# A two-helix minibinder against a YpoC family protein

A phenylalanine stands at the start of a helix in the YpoC family protein from Sporosarcina, just after a glycine-containing loop and an arginine. Its ring belongs to a site where oily side chains lie among charged ones. The target sequence, which may be one domain of the protein, is: MMSFHPSRENLESFQNDWIVLKGKLAIAFSEENQKKSDLMREAIGLYHSFISTFTRDVATSDDEGMDIRPLNAKERLRFIEEKMSGRFAFIQLDALFSEAMKKAASQLARIHR

The starting binder, 69 residues long, is: NSSDEDEYIEEAKEWYPEMKTFKELLKKEIKKSDEDSKDKKFPKRIAKELLKKYDKFIEDLEEILKKNQ

That phenylalanine is the target's Phe88. Tyr8, Glu11 and Trp15 from the binder's first helix gather around it, along with Phe57 and Leu61 from the second. From there the interface runs past the target's Phe79 to its loop residue Leu71. Each trial makes one change to the binder and is compared with the best design so far. All structures and binding effects here are computed, not measured, and may be mistaken.

## The face of the first helix

In trial 1, Glu18Arg gives a predicted loss and is set aside. The binder's Glu18, in the first helix, rests against the target's Phe79, whereas with arginine the model cannot place the binder reliably. A longer, positive side chain may be ill suited to a helix that already carries the target's Arg76 and Lys83.

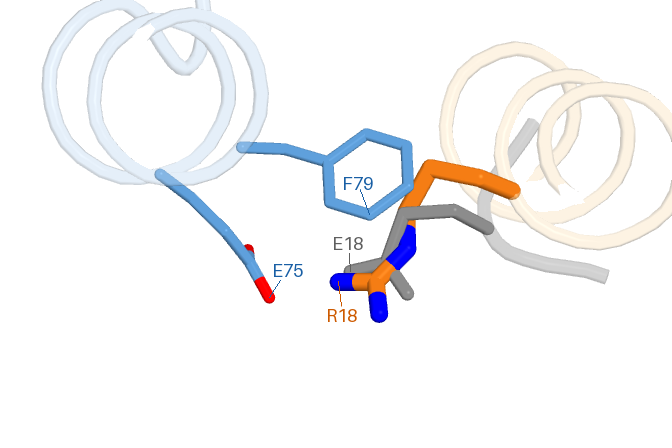
Glu18Arg near the target's Glu75 and Phe79, with the old side chain in gray, the new one in orange and target residues in blue. In every panel, a dashed line is a polar contact in that particular model; the text follows the consensus of the predictions, so the two can differ.

Predicted affinity increases in trial 2 with Phe22Leu, which is carried forward. One turn further along the binder's helix, leucine lies against the target's Glu75 and Arg76, just as phenylalanine does. Either can cover the carbon stretches of these charged side chains, and the unchanged contacts do not explain the gain.

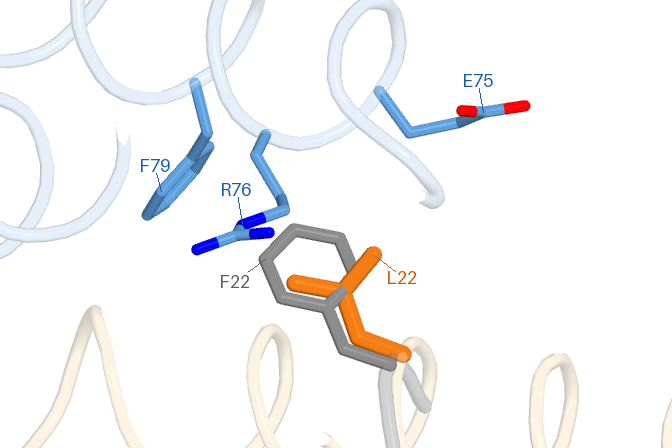
Phe22Leu beside the target's Glu75, Arg76 and Phe79.

Trial 3, Trp15Asn, comes out far behind in the prediction. The binder's tryptophan spreads across the target's Phe79, Ile80, Lys83, Phe88, Ala89 and Gln92, and the asparagine variant has no dependable bound structure. A small polar amide probably leaves this largely hydrophobic hollow unfilled.

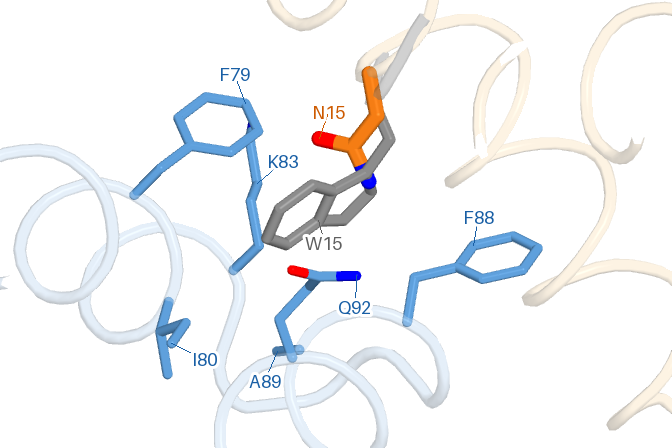
Trp15Asn, laid onto the earlier design's pose, among the target's Phe79, Ile80, Lys83, Phe88, Ala89 and Gln92.

With Glu14Pro, trial 4 is much less likely to bind, by the model. The binder's Glu14 lies along the target's Lys83 and forms a salt bridge with it; with proline, the binder's placement becomes uncertain. Proline removes the charge and also lacks the backbone NH that a helix needs, so either effect could be responsible.

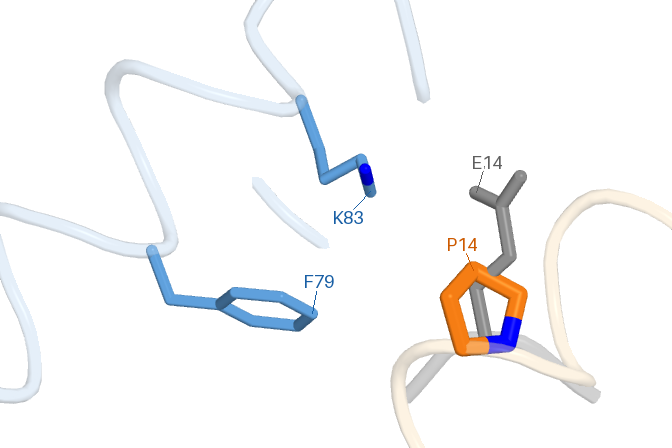
Glu14Pro near the target's Phe79 and Lys83.

Trp15Tyr, in trial 5, brings a large predicted loss. Tyrosine keeps the contact with the target's Phe88 and hydrogen-bonds to its Gln92, but gives up the rest of the hollow. The binder's Thr21 and Leu26 now reach the target's Phe79 and Asn72 respectively, while the binder's Phe57 leaves Gln92. The new contacts apparently cannot replace tryptophan's broad surface.

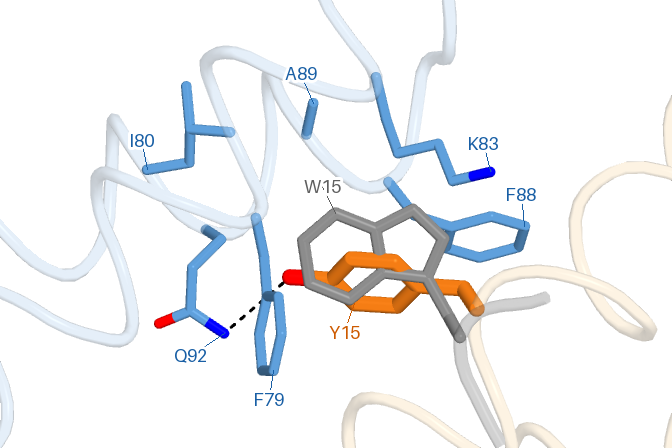
Trp15Tyr among the target's Phe79, Ile80, Lys83, Phe88, Ala89 and Gln92.

## The Leu71 loop and the Phe88 patch

Trial 6 introduces Ile46Glu in the second helix and comes out ahead in the prediction, becoming the best design so far. Isoleucine only grazes the target's Leu71. Glutamate settles against that leucine and forms a salt bridge with the target's Lys103. A longer, flexible side chain with a polar tip plausibly suits this border between oily and charged surface.

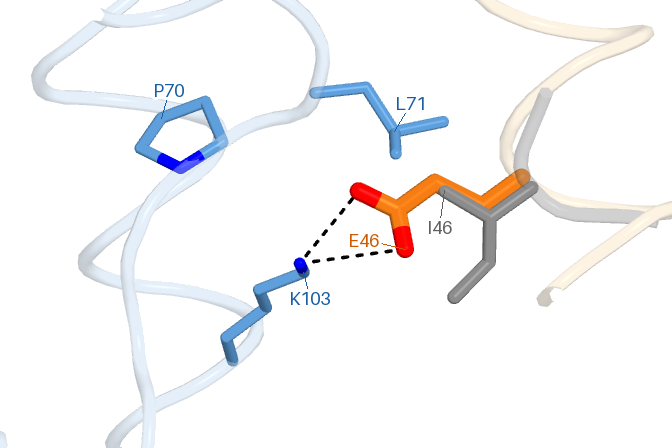
Ile46Glu beside the target's Pro70, Leu71 and Lys103.

Predicted affinity decreases sharply with Ala12Glu in trial 7. The binder's Ala12, in the first helix, just brushes the target's Phe88, while glutamate makes no lasting contact with the target. The binder's Leu22 picks up the target's Glu75, hinting at a shift. There may be too little room for a larger, charged group beside the ring.

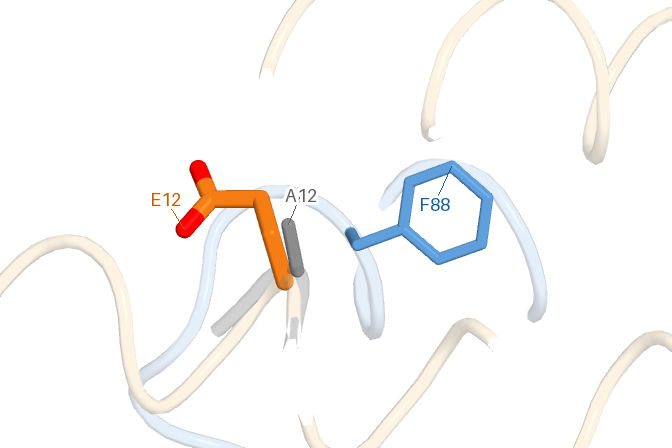
Ala12Glu next to the target's Phe88.

Trial 8 returns to Trp15Tyr, now with Glu46 present, and ranks far worse. This time tyrosine touches the target's Lys83 and Phe88 and hydrogen-bonds to the backbone of its Ala89, leaving Phe79, Ile80 and Gln92. The binder's Ala12 and Phe57 gain contacts with the target's Phe88 and Ile91 respectively, and its Glu14 trades close packing with Lys83 for a salt bridge. The binder's Tyr54 loses a hydrogen bond to the target's Asn72. Again, the smaller ring seems to underfill the hollow.

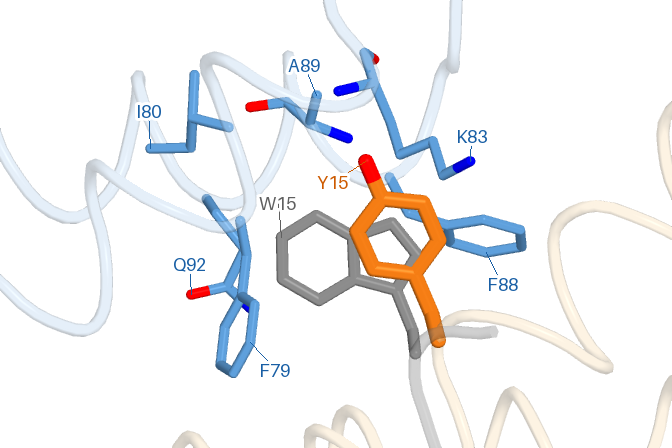
Trp15Tyr in the Glu46 design, with the target's Phe79, Ile80, Lys83, Phe88, Ala89 and Gln92.

Ala47Phe makes trial 9 far less likely to bind, by the model. In the binder's second helix, Ala47 lightly meets the target's Leu71, and phenylalanine there yields no reliable complex. Although a ring is chemically compatible with leucine, its bulk may crowd the target's loop or the binder's own helices.

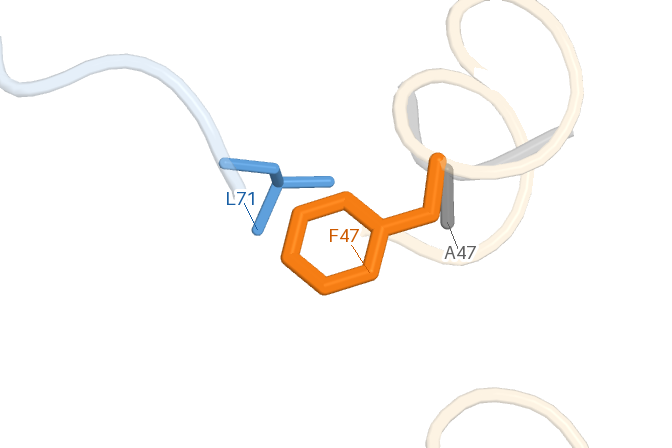
Ala47Phe, laid onto the earlier design's pose, by the target's Leu71.

In trial 10, Glu11Leu produces a steep predicted loss. The binder's Glu11 lies against the target's Gly86 and Phe88 and hydrogen-bonds to the backbone of its Arg87. With leucine, the model finds no convincing way to dock the binder. Backbone NH groups at the start of a helix welcome a carboxylate, and leucine's side chain offers them no partner.

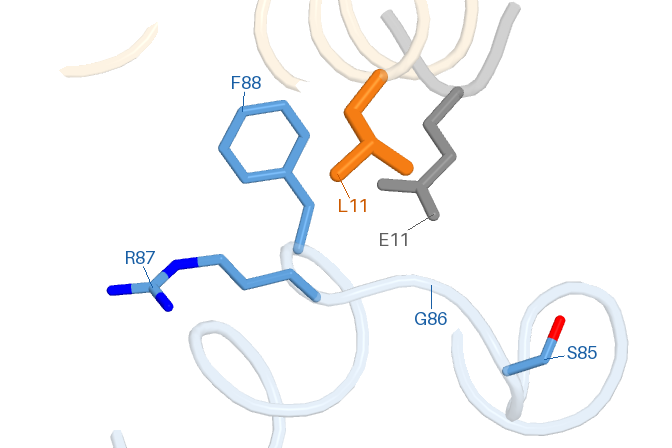
Glu11Leu by the target's Ser85, Gly86, Arg87 and Phe88.

Trp15Phe leaves trial 11 far behind in the prediction. Phenylalanine meets the target's Phe79 and Phe88 but misses its Ile80, Lys83, Ala89 and Gln92. Contacts appear from the binder's Ala12, Glu14 and Leu22 to the target's Phe88, Lys83 and Glu75, respectively. Together with asparagine and tyrosine, this suggests that the hollow needs tryptophan's size and shape, beyond simply an aromatic ring.

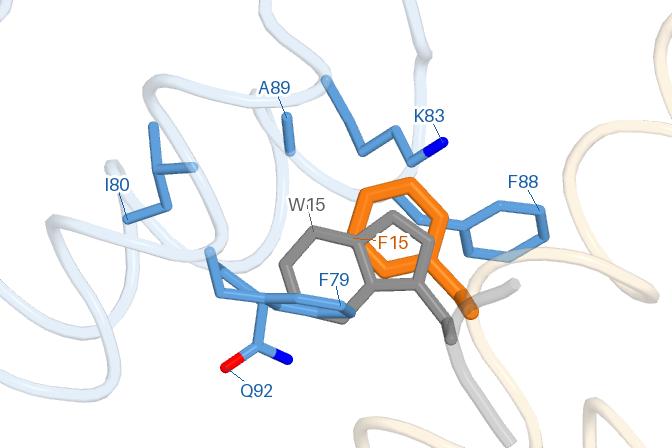
Trp15Phe among the target's Phe79, Ile80, Lys83, Phe88, Ala89 and Gln92.

## Along the Phe79 helix and away from the target

Trial 12, Leu22Phe, gives a predicted gain and becomes the best design so far. The binder's Leu22, by now resting on the target's Arg76 and Phe79, gives way to the original ring against Glu75 and Arg76. Salt bridges form from the binder's Glu14 to the target's Lys83 and from the binder's Glu49 to the target's Lys102. Since this reverses trial 2, neither residue is preferred outright. The difference may depend on Glu46, or may reflect variability in the prediction.

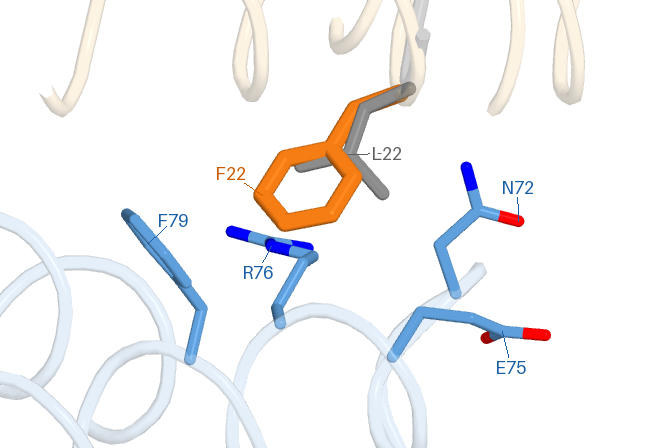
Leu22Phe near the target's Asn72, Glu75, Arg76 and Phe79.

With Glu18His in trial 13, predicted affinity decreases greatly. Histidine touches the target's Phe79 as glutamate does, but the binder's Glu49 loses its salt bridge to the target's Lys102, and the binder's Tyr54 its hydrogen bond to the target's Asn72. Both replacements tried here remove a negative charge, which may matter near the target's basic residues, though the local contacts do not show it.

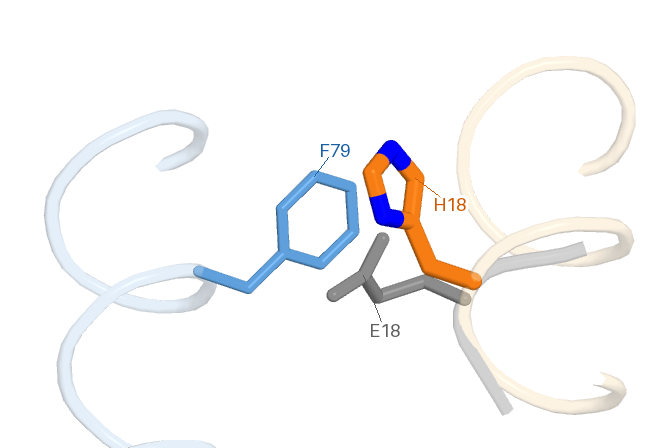
Glu18His against the target's Phe79.

Asp34Glu, in trial 14, ranks about the same and is not kept. At this position in the binder's first helix, neither acid holds a contact with the target, so the extra methylene has little to influence.

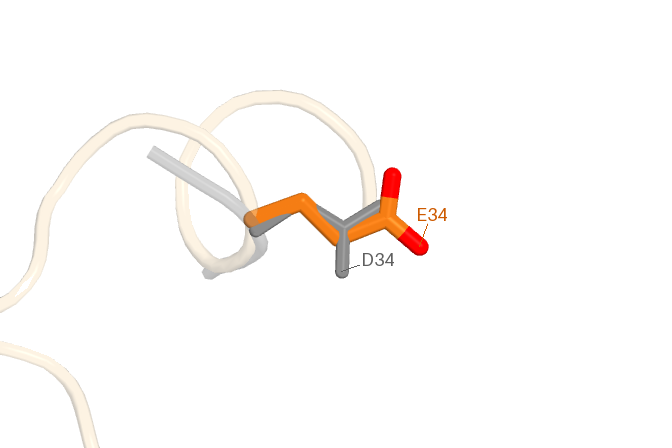
Asp34Glu, with no target residue close enough to be drawn.

The prediction is also essentially level for Glu63Ala in trial 15, and the glutamate stays. Neither side chain engages the target from this spot in the binder's second helix, and alanine is generally comfortable in helices.

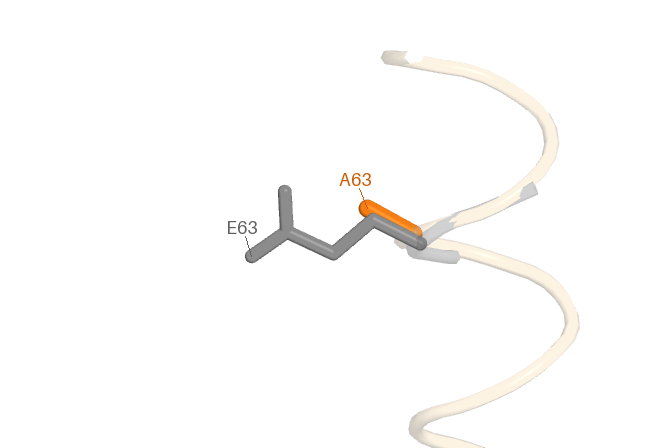
Glu63Ala, with no target residue near enough to show.

## Rim and center of the interface

In trial 16, Glu46Arg leaves predicted affinity about unchanged and is not adopted. The binder's Glu46 lies against the target's Leu71 and pairs with its Lys103, whereas arginine only skims those residues and Ser106. The binder's Glu49 loses the target's Lys102, which now has the binder's like-charged Lys53 nearby, and the binder's Leu25 gains the target's Glu75. The tolerated charge reversal suggests that the salt bridge alone does not explain trial 6; a long side chain with a polar end may be enough.

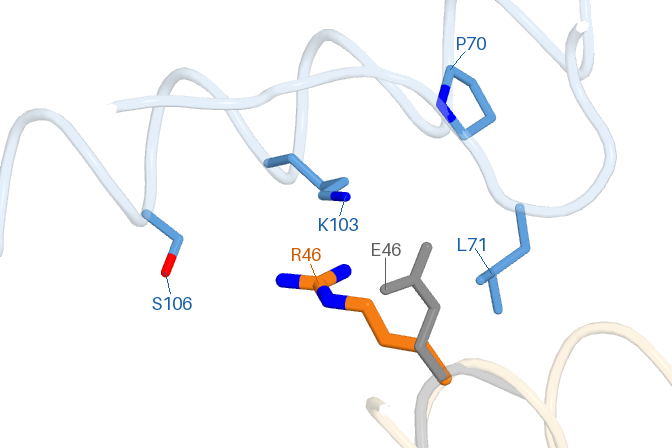
Glu46Arg near the target's Pro70, Leu71, Lys103 and Ser106.

Tyr8His makes no clear difference to the prediction in trial 17, so tyrosine remains. Early in the binder's first helix, Tyr8 leans on the target's Arg87 and Phe88, while histidine keeps only a faint touch on Phe88. This outer contact seems to contribute little.

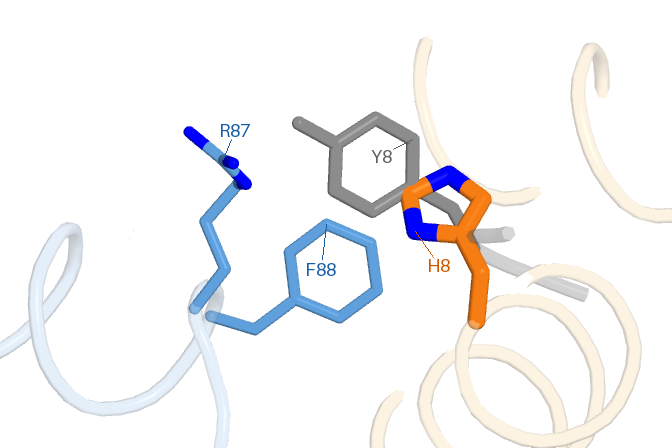
Tyr8His beside the target's Arg87 and Phe88.

Trial 18, Met19Gln, ranks far worse. The binder's Met19, one turn from Trp15, lies against the target's Gln92, and the glutamine variant cannot be positioned with confidence. The side chains are similar in length, so the likely cost is a polar amide in a sheltered, hydrophobic place.

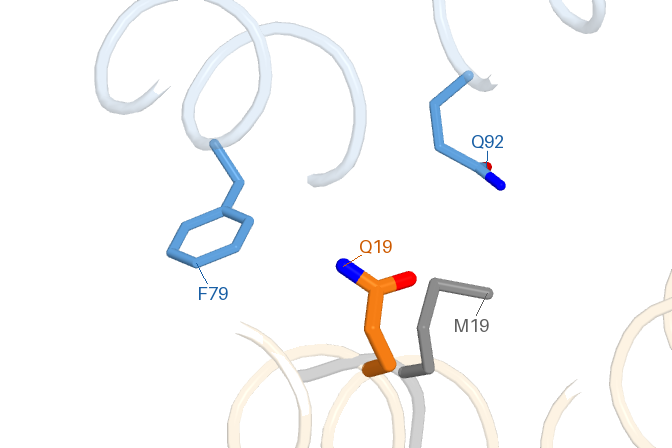
Met19Gln, laid onto the earlier design's pose, near the target's Phe79 and Gln92.

Glu11Arg gives a large predicted loss in trial 19. In place of glutamate's fit against the target's Gly86 and Phe88 and its hydrogen bond to the Arg87 backbone, there is no trustworthy bound arrangement. Like leucine, arginine has no side-chain acceptor for the backbone, and its charge may also be repelled by the target's Lys83 and Arg87.

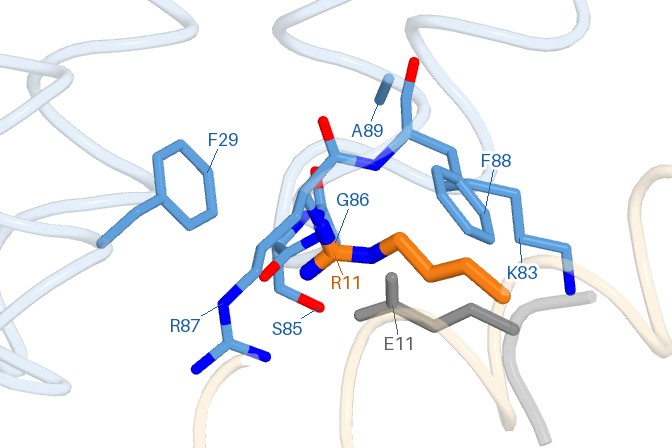
Glu11Arg, laid onto the earlier design's pose, near the target's Lys83, Gly86, Arg87 and Phe88.

## What this target wants from a binder

The best design overall comes from trial 12: NSSDEDEYIEEAKEWYPEMKTFKELLKKEIKKSDEDSKDKKFPKREAKELLKKYDKFIEDLEEILKKNQ

Because position 22 returns to phenylalanine, it differs from the start only by Ile46Glu. It nevertheless ranks far better in the prediction, with a confidently modelled interface.

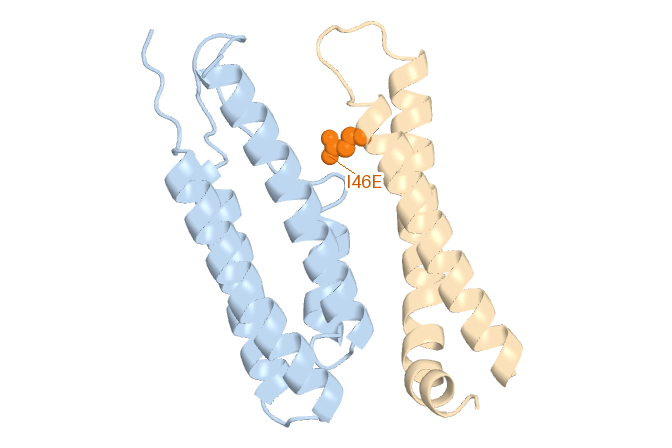
The final complex, with the target in pale blue, the binder in pale orange and the side chain that differs from the start as orange spheres.

The predictions favor a binder whose first helix places tryptophan at 15 in the hollow between the target's Phe79 and Phe88, with hydrophobic Met19 beside it. Around these they favor glutamates: at 11 for the backbone of the target's Arg87, at 14 for its Lys83 and at 18 alongside its Phe79. Position 22 accepts phenylalanine or leucine, with phenylalanine ahead once Glu46 is present.

On the second helix, the model prefers a long polar side chain at 46, by the target's Leu71 and Lys103. In the final structure, the binder's Phe57, Leu61 and Ile64 also surround the target's Phe88, and the binder's Glu49, Lys53 and Tyr54 pair with the target's Lys102, Glu99 and Asn72, respectively. No trial changes those positions.

The changes to avoid, according to the predictions, are a smaller side chain at 15, a polar amide at 19, proline at 14, loss of the acid at 11 or 18, and bulk in place of the alanines at 12 and 47. The binder's positions 8, 34 and 63 tolerate the changes tried, with no predicted gain.